# Side-chain requirements of a minibinder against a Spo0A homolog

A protein surface that mixes carboxylates, exposed backbone and nonpolar side chains poses a problem of compensation: a binder gains from covering the nonpolar groups, but must replace the water it strips from their polar neighbours. The site studied here, formed by helices and loops of the Stage 0 sporulation protein A (Spo0A) homolog from Eubacteriales, was such a surface. All structures and binding outcomes described below were computed, not measured.

Target sequence: MRILIAEDDLANAKFLSKYLGKFGEVVVTKDGIEAVDAFVNALEYGEPFELCCLDIMMPKIDGYKALSSIRSAERKHGVSRMLRTKVIMTSALDEASFDSSVASDDYDDYICKPIDIMKFNEILKNLDII

Starting minibinder, 70 residues: SEAAEAYAFLKKRLPLRLAHRLRTLIIRIPIPKEGRERKMRILRDFVRRARAGEVDPRRDGRELIRRLAQ

Here is the predicted structure of the unmutated complex.
């Protein structure tokens, strides 16, 4: 199982990488452009990610734009909704605008930072990751 | 699609690790397009036999994965 983490906060990235590393290979990226590039390359190489943890607030392009690009790449490759990568959006507690703009079907779940391991584990189980 | 429906059926009946591997292999079917028809026949036949009780995905899922990976 391959896992993509898009997170510019080093401490959070290290935490997620250590926790998720017991389930599979983890690739860490620091901005939205790197995240999209890693995702598209993996898809084209035939080694797609099963899970992507995508921070909403990232340098260069935000998590919503990165998510849109990721879903577009999947559509171009004929990846149906049933087979798409599971995307969990992560947000800081003070990102209340997330709720008003999140009517999209493009992501599978979300979690606020700081990440509660018990809640995160339940999300992963509900998405059939673990 | 037919492949996505096969995945939906089999993922509930496969060990989780094999379900993840099956997803990757199904995504690869059009990349490259050689052998697409052969891989679809393998997948379709396995699903048909599983529905008929002629194979057990828990027992026989490793062989399915092996054939699709070729």
């Amino acid at each position: 199982m391959r896992i993509l983490i898009a997170e510019d906060d080093l401490a959070n990235a290290k935490f997620l990488s250590k926790y998720l590393g017991k389930f599979g290979e983890v690739v860490v990226t620091k901005d939205g452009i790197e995240a999209v590039d890693a995702f598209v390359n993996a898809l084209e190489y035939g080694e797609p990610f099963e899970l992507c943890c995508l921070d909403i607030m990232m340098p260069k392009i935000d998590g919503y734009k990165a998510l849109s690009s990721i879903r577009s790449a999947e559509r171009k490759h004929g990846v149906s909704r049933m087979l798409r990568t599971k995307v969990i959006m992560t947000s800081a507690l003070d990102e209340a605008s997330f709720d008003s703009s999140v009517a999209s079907d493009d992501y599978d779940d979300y979690i606020c930072k700081p990440i509660d391991i018990m809640k995160f584990n339940e999300i992963l189980k509900n998405l059939d990751i673990i | 699609s037919e492949a996505a429906e096969a995945y939906a059926f089999l993922k509930k009946r496969l060990p989780l690790r094999l379900a993840h591997r099956l997803r990757t292999l199904i995504i690869r079917i059009p990349i490259p397009k050689e052998g697409r028809e052969r891989k679809m026949r393998i997948l379709r036949d396995f699903v048909r036999r599983a529905r008929a009780g002629e194979v057990d995905p828990r027992r026989d899922g490793r062989e399915l994965i092996r054939r699709l990976a070729q």

In the starting model, the binder's second helix made most of the contacts, and its first helix supplied the rest. Each mutant was compared with the template, meaning the best design up to that point, and its substitutions were carried forward only where stated.

## Lysine in place of Leu16, methionine in place of Arg28

In the second helix, Leu16 rested against target Asp128 and Ile130, while Arg28 paired with target Glu47 and hydrogen-bonded to the Gly46 backbone. The mutant ranked lower than the template. It could not be placed reliably on the target; the loss of either a nonpolar contact or a salt bridge may have been responsible.

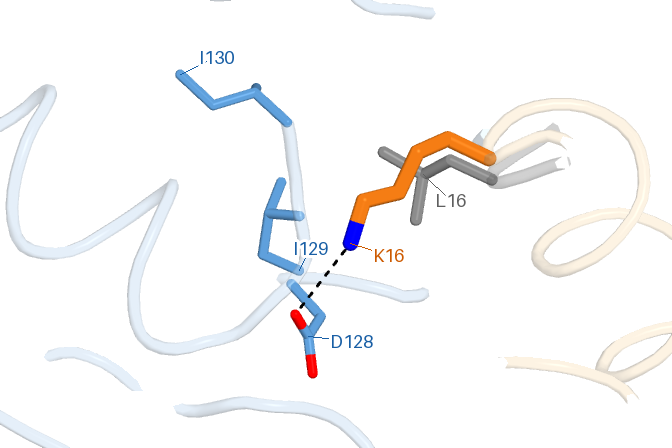
Lysine in place of Leu16 near target Asp128, Ile129 and Ile130, with the old side chain gray, the new one orange and target residues blue. Dashes in these pictures mark polar contacts in a single prediction; the text follows the consensus of the predictions, so the two can differ.

## Alanine in place of Ile27, glutamine in place of Arg28

Ile27 lay against target Pro48 and Val79, beside the contacts of Arg28 with target Gly46 and Glu47. Predicted affinity decreased sharply, and no dependable binding mode emerged. Alanine was probably too short to cover the nonpolar patch, although the salt bridge was removed at the same time.

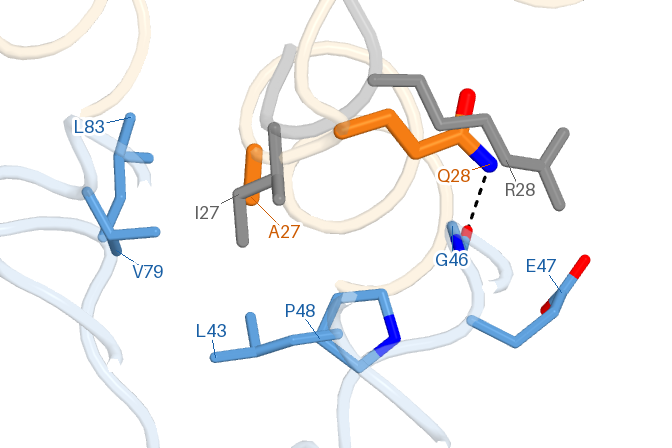
Alanine in place of Ile27 and glutamine in place of Arg28, near target Gly46, Glu47, Pro48 and Val79.

## Glutamine in place of Lys11, leucine in place of Ile27

Lys11, in the first helix, formed a salt bridge with target Asp128, and Ile27 covered target Pro48 and Val79. Together the substitutions were predicted to impair binding severely, leaving the binder's position uncertain. The charge of lysine, the branching of isoleucine or both may have mattered.

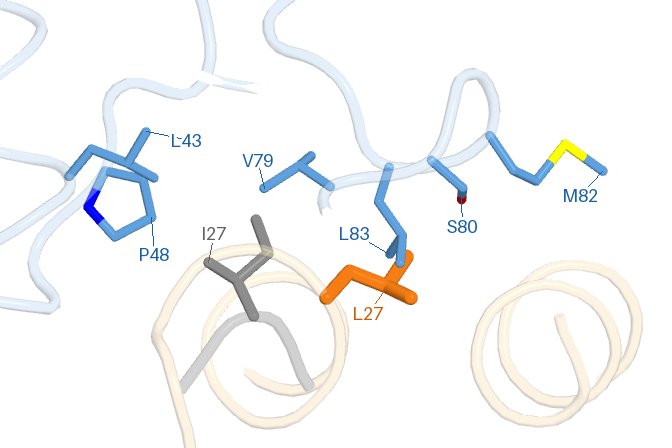
Leucine in place of Ile27, overlaid on the template's pose near target Pro48, Val79 and Leu83.

## Glutamine in place of Tyr7, phenylalanine in place of Ile26

Tyr7 and Ile26 converged on target Leu83 from the first and second helices. This mutant ranked far lower and gave no trustworthy complex. A polar amide on one side and a bulky ring on the other could each have spoiled the fit around that leucine.

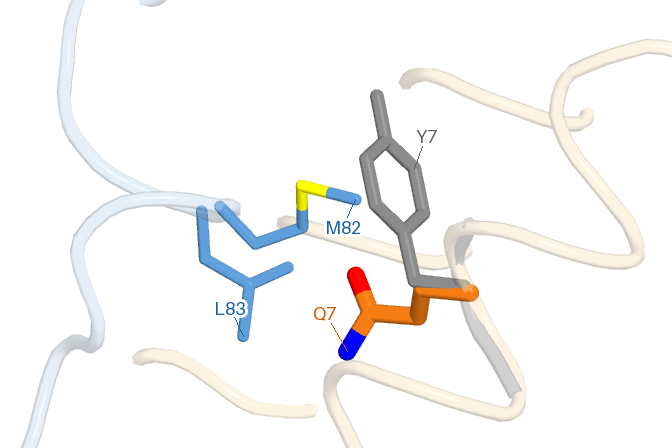
Glutamine in place of Tyr7, overlaid on the template's pose near target Met82 and Leu83.

## Tyrosine in place of Ala4, isoleucine in place of Arg23

Ala4, in the first helix, only grazed target Ser80, Met82 and Leu83. Arg23, in the second, formed a salt bridge with target Glu50 and hydrogen bonds to Thr85 and the backbone of Phe49 and Leu83. The pair was expected to hurt binding badly. No reliable pose was found; isoleucine could supply none of those polar bonds, and tyrosine may have added crowding.

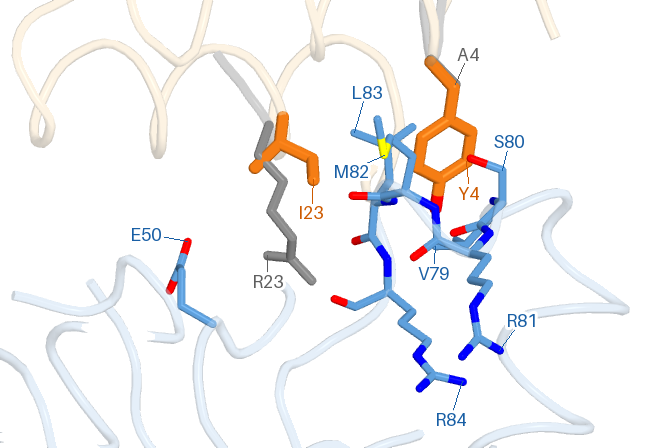
Tyrosine in place of Ala4 and isoleucine in place of Arg23, overlaid on the template's pose near target Glu50, Ser80 and Leu83.

## Aspartate in place of Ala4, isoleucine in place of Pro30

Ala4 sat loosely by target Ser80, Met82 and Leu83, and Pro30, late in the second helix, brushed target His77. The substitutions were predicted to improve binding, and the mutant became the template. Asp4 hydrogen-bonded to target Ser80, Ile30 settled against target Gly78, and the binder's Ile31 now reached target Leu43. A carboxylate suits a serine hydroxyl, and removing proline may have regularized the helix end, but the two effects were not separated.

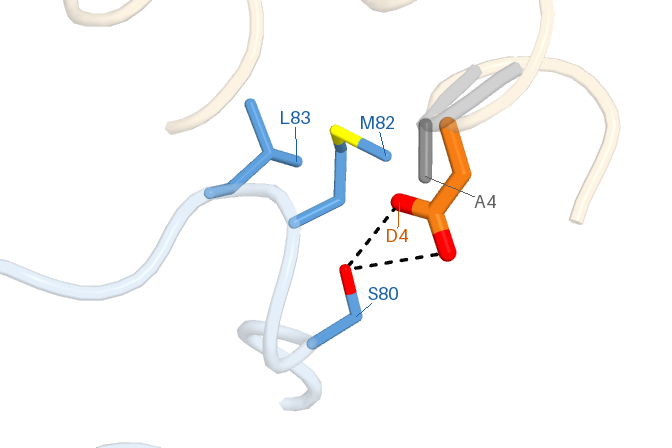
Aspartate in place of Ala4, near target Ser80, Met82 and Leu83.

## Lysine in place of both Arg49 and Arg58

These arginines, in the third and fourth helices, had no persistent contact with the target. Predicted affinity was essentially unchanged, and the template was retained. The lysines had none either, so exchanging like charges away from the interface presumably mattered little.

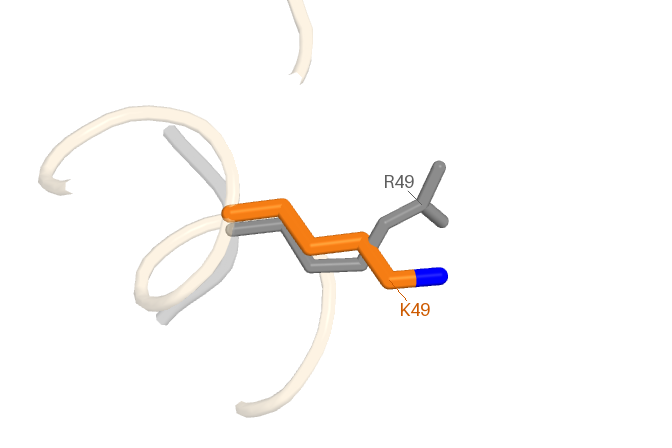
Lysine in place of Arg49, with no target residue close enough to be drawn.

## Arginine in place of Thr24, tyrosine in place of Ile31

In the second helix, Thr24 touched target Pro48 and hydrogen-bonded to Glu50, while Ile31 met target Leu43. The mutant ranked lower. Arg24 kept the proline contact and formed a salt bridge with target Glu50, and Tyr31 traded target Leu43 for His77. The ion pair may have added little at a glutamate already engaged by the binder's Arg23, while a useful nonpolar contact was lost.

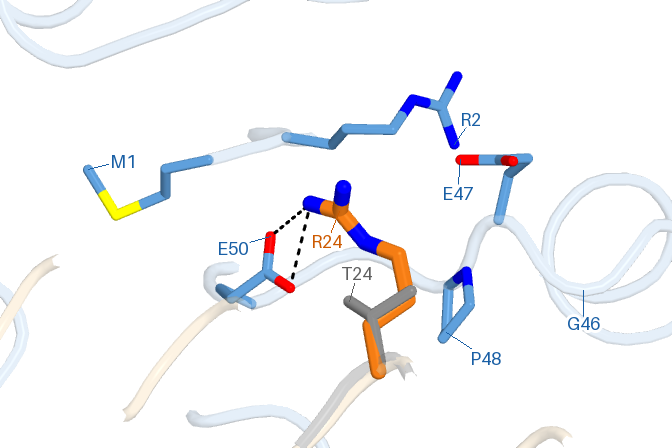
Arginine in place of Thr24, near target Glu47, Pro48 and Glu50.

## Glutamate in place of both Arg23 and Lys33

Arg23 held the polar network around target Glu50, whereas Lys33, in a loop, scarcely reached target Glu44. A large decrease in predicted affinity followed, with no credible placement of the binder. Both substitutions put negative charge near target carboxylates, making repulsion a likely cause.

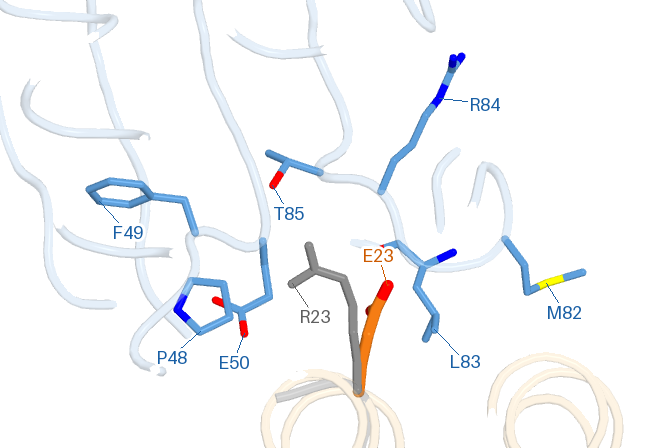
Glutamate in place of Arg23, overlaid on the template's pose near target Phe49, Glu50 and Thr85.

## Leucine in place of Ala8, arginine in place of Ile30

Ala8, in the first helix, contacted target Met82, and Ile30 lay on target Gly78. The combination was expected to hurt binding. Both contacts persisted, and Arg30 added a hydrogen bond to the glycine's backbone, but the binder's Tyr7 lost target Met82 and its Ile31 lost target Leu43. The larger side chains may have shifted their neighbours at a cost exceeding the gain.

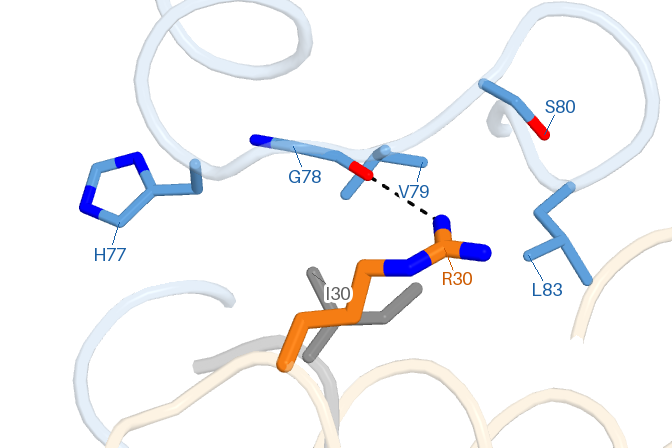
Arginine in place of Ile30, near target His77, Gly78 and Val79.

## Methionine in place of Arg23, leucine in place of Ile30

Besides its polar bonds, Arg23 leaned on target Leu83; Ile30 covered target Gly78. This mutant ranked far below the template, and its binding geometry was unresolved. Methionine mimics the aliphatic stem of arginine but lacks its charged, hydrogen-donating tip, a plausible explanation that did not exclude a cost from leucine.

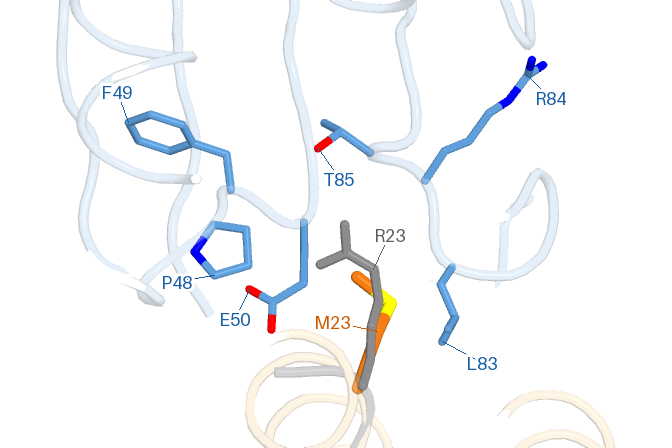
Methionine in place of Arg23, near target Phe49, Glu50, Leu83 and Thr85.

## Phenylalanine in place of Leu16, leucine in place of Ile26

Leu16 contacted target Asp128 and Ile130, and Ile26 contacted target Leu83. Predicted affinity decreased. Phe16 retained only target Ile130, Leu26 kept its partner, and the binder's Asp4 gained contact with target Met82. The new shapes may have fitted less closely, although the contacts offered no clear explanation.

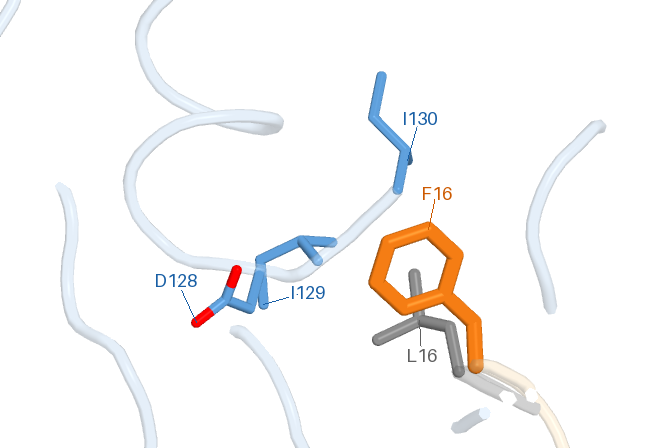
Phenylalanine in place of Leu16, near target Asp128, Ile129 and Ile130.

## Histidine in place of Thr24, tyrosine in place of Ile30

Thr24 engaged target Pro48 and Glu50, and Ile30 adjoined target Gly78. The two rings were predicted to impair binding greatly. Without a dependable model of the complex, crowding at either position remained a conjecture.

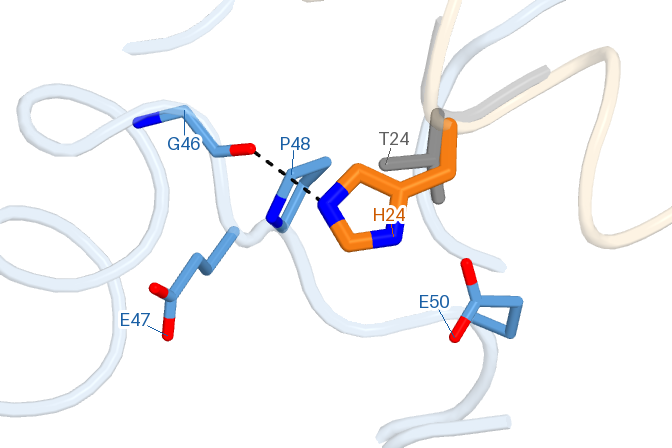
Histidine in place of Thr24, near target Glu47, Pro48 and Glu50.

## Arginine in place of Ala8, valine in place of Ile29

Ala8 touched target Met82, while Ile29, in the second helix, had no lasting target contact. The mutant ranked lower. Arg8 still met the methionine and Val29 remained off the interface, so the contacts did not account for the result.

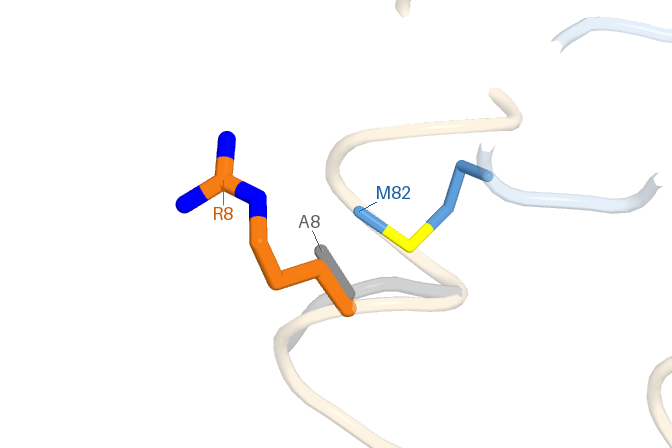
Arginine in place of Ala8, beside target Met82.

## Tryptophan in place of Ala8, glutamate in place of Arg23

Ala8 faced target Met82, and Arg23 bonded to target Phe49, Glu50, Leu83 and Thr85. Predicted affinity fell steeply, and the binder found no well-defined position. Glutamate probably repelled target Glu50, obscuring any effect of the tryptophan.

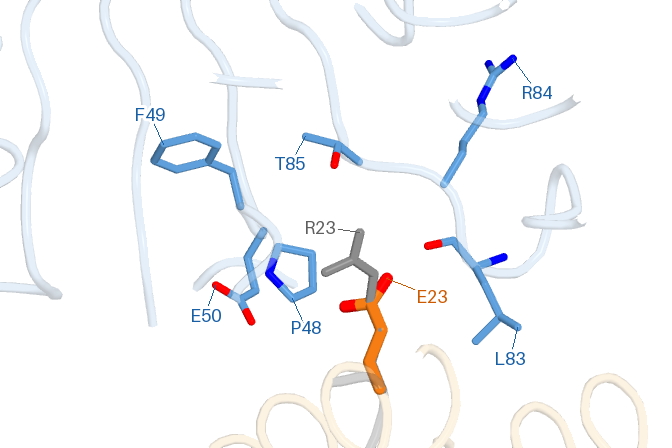
Glutamate in place of Arg23, overlaid on the template's pose near target Glu50, Leu83 and Thr85.

## Proline in place of Arg23, leucine in place of Ile27

Arg23 and Ile27, a helical turn apart, engaged the target's Glu50 region and its Pro48 and Val79 patch, respectively. These substitutions were expected to hurt binding severely, and no convincing complex was obtained. Proline removed the arginine's hydrogen-bond donors and may also have distorted the helix, while leucine may have fitted the patch poorly.

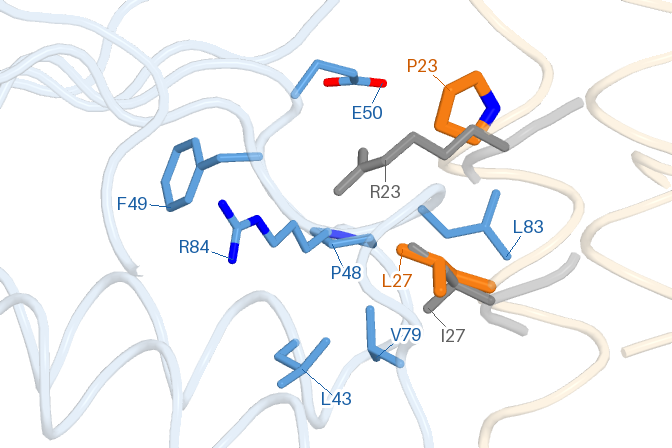
Proline in place of Arg23 and leucine in place of Ile27, near target Pro48, Glu50, Val79 and Leu83.

## Arginine in place of Ala8, phenylalanine in place of Pro32

Ala8 rested on target Met82, and Pro32, in the loop after the second helix, made no sustained target contact. Predicted affinity increased greatly, and this mutant became the template. Arg8 kept the methionine contact, while Phe32 lay against target Tyr45 and Gly46. The binder's Asp4, Ile27 and Ile31 also gained target Met82, Leu83 and His77, respectively. The ring plausibly extended the interface over an aromatic side chain and exposed backbone. Arg8 had earlier appeared in a lower-ranking mutant, but neither substitution was tested alone.

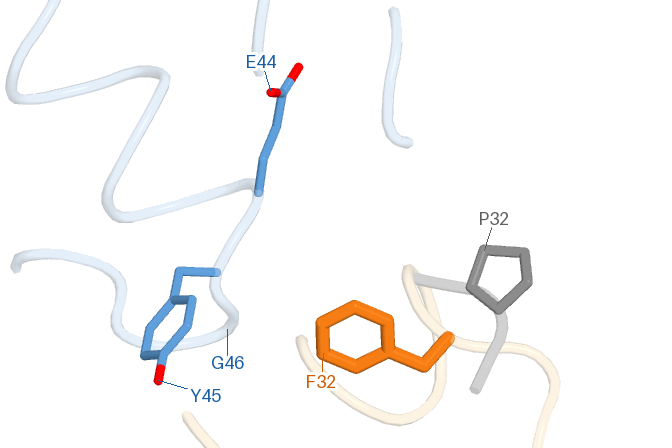
Phenylalanine in place of Pro32, near target Glu44, Tyr45 and Gly46.

## Glutamine in place of Arg28, leucine in place of Ile31

Arg28 engaged target Gly46 and Glu47, and Ile31 touched target Leu43 and His77. The mutant ranked about level with the template and was not adopted. Leu31 preserved both contacts, and Gln28 kept the packing and backbone hydrogen bond at target Gly46 without the salt bridge; the binder's Thr24 lost target Pro48. The charge at position 28 therefore appeared dispensable in this background.

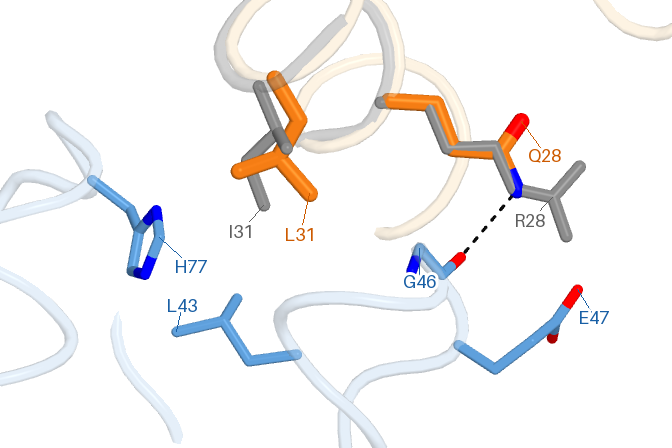
Glutamine in place of Arg28 and leucine in place of Ile31, near target Leu43, Gly46, Glu47 and His77.

## The resulting design and the preferences of the site

The best design carried Asp4, Arg8, Ile30 and Phe32. It ranked far higher than the starting design, and its interface was predicted with confidence.

Final sequence: SEADEAYRFLKKRLPLRLAHRLRTLIIRIIIFKEGRERKMRILRDFVRRARAGEVDPRRDGRELIRRLAQ

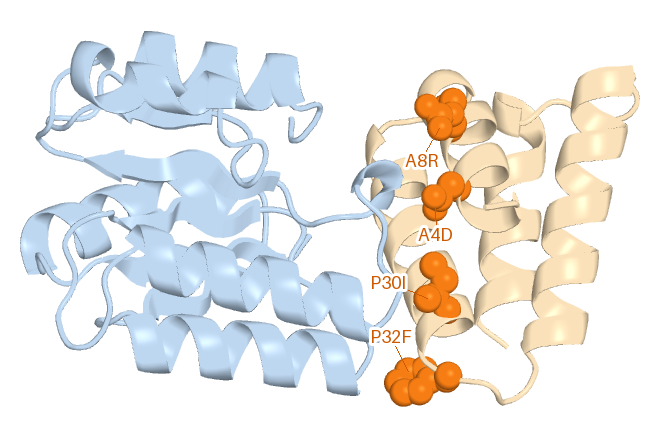
The whole final complex, with the target pale blue, the binder pale orange and side chains that differ from the start as orange spheres.

The predictions favored an interface centred on the binder's second helix. Arg23 supplied positive charge and hydrogen-bond donors to target Glu50 and nearby backbone, supported by a small, polar Thr24. His20, never varied, hydrogen-bonded to the backbone of target Asp128 and Ile129. Around them, Leu16 covered target Ile130, Ile27 covered target Pro48 and Val79, and Tyr7 and Ile26 flanked target Leu83.

At the edges, the favored combinations offered a hydrogen-bond acceptor at binder position 4, aliphatic side chains at 30 and 31, and an aromatic ring at 32. Arginine was accommodated at 8, and a neutral hydrogen-bond donor appeared sufficient at 28.

The predictions most consistently disfavored replacing Arg23 or Ile27, since every such mutant ranked far lower. Mutants with larger residues at 24, or with replacements at 16 or 26, also fared worse, and an added polar bond did not compensate where packing was lost. Because all substitutions came in pairs, these preferences for individual positions remained inferences.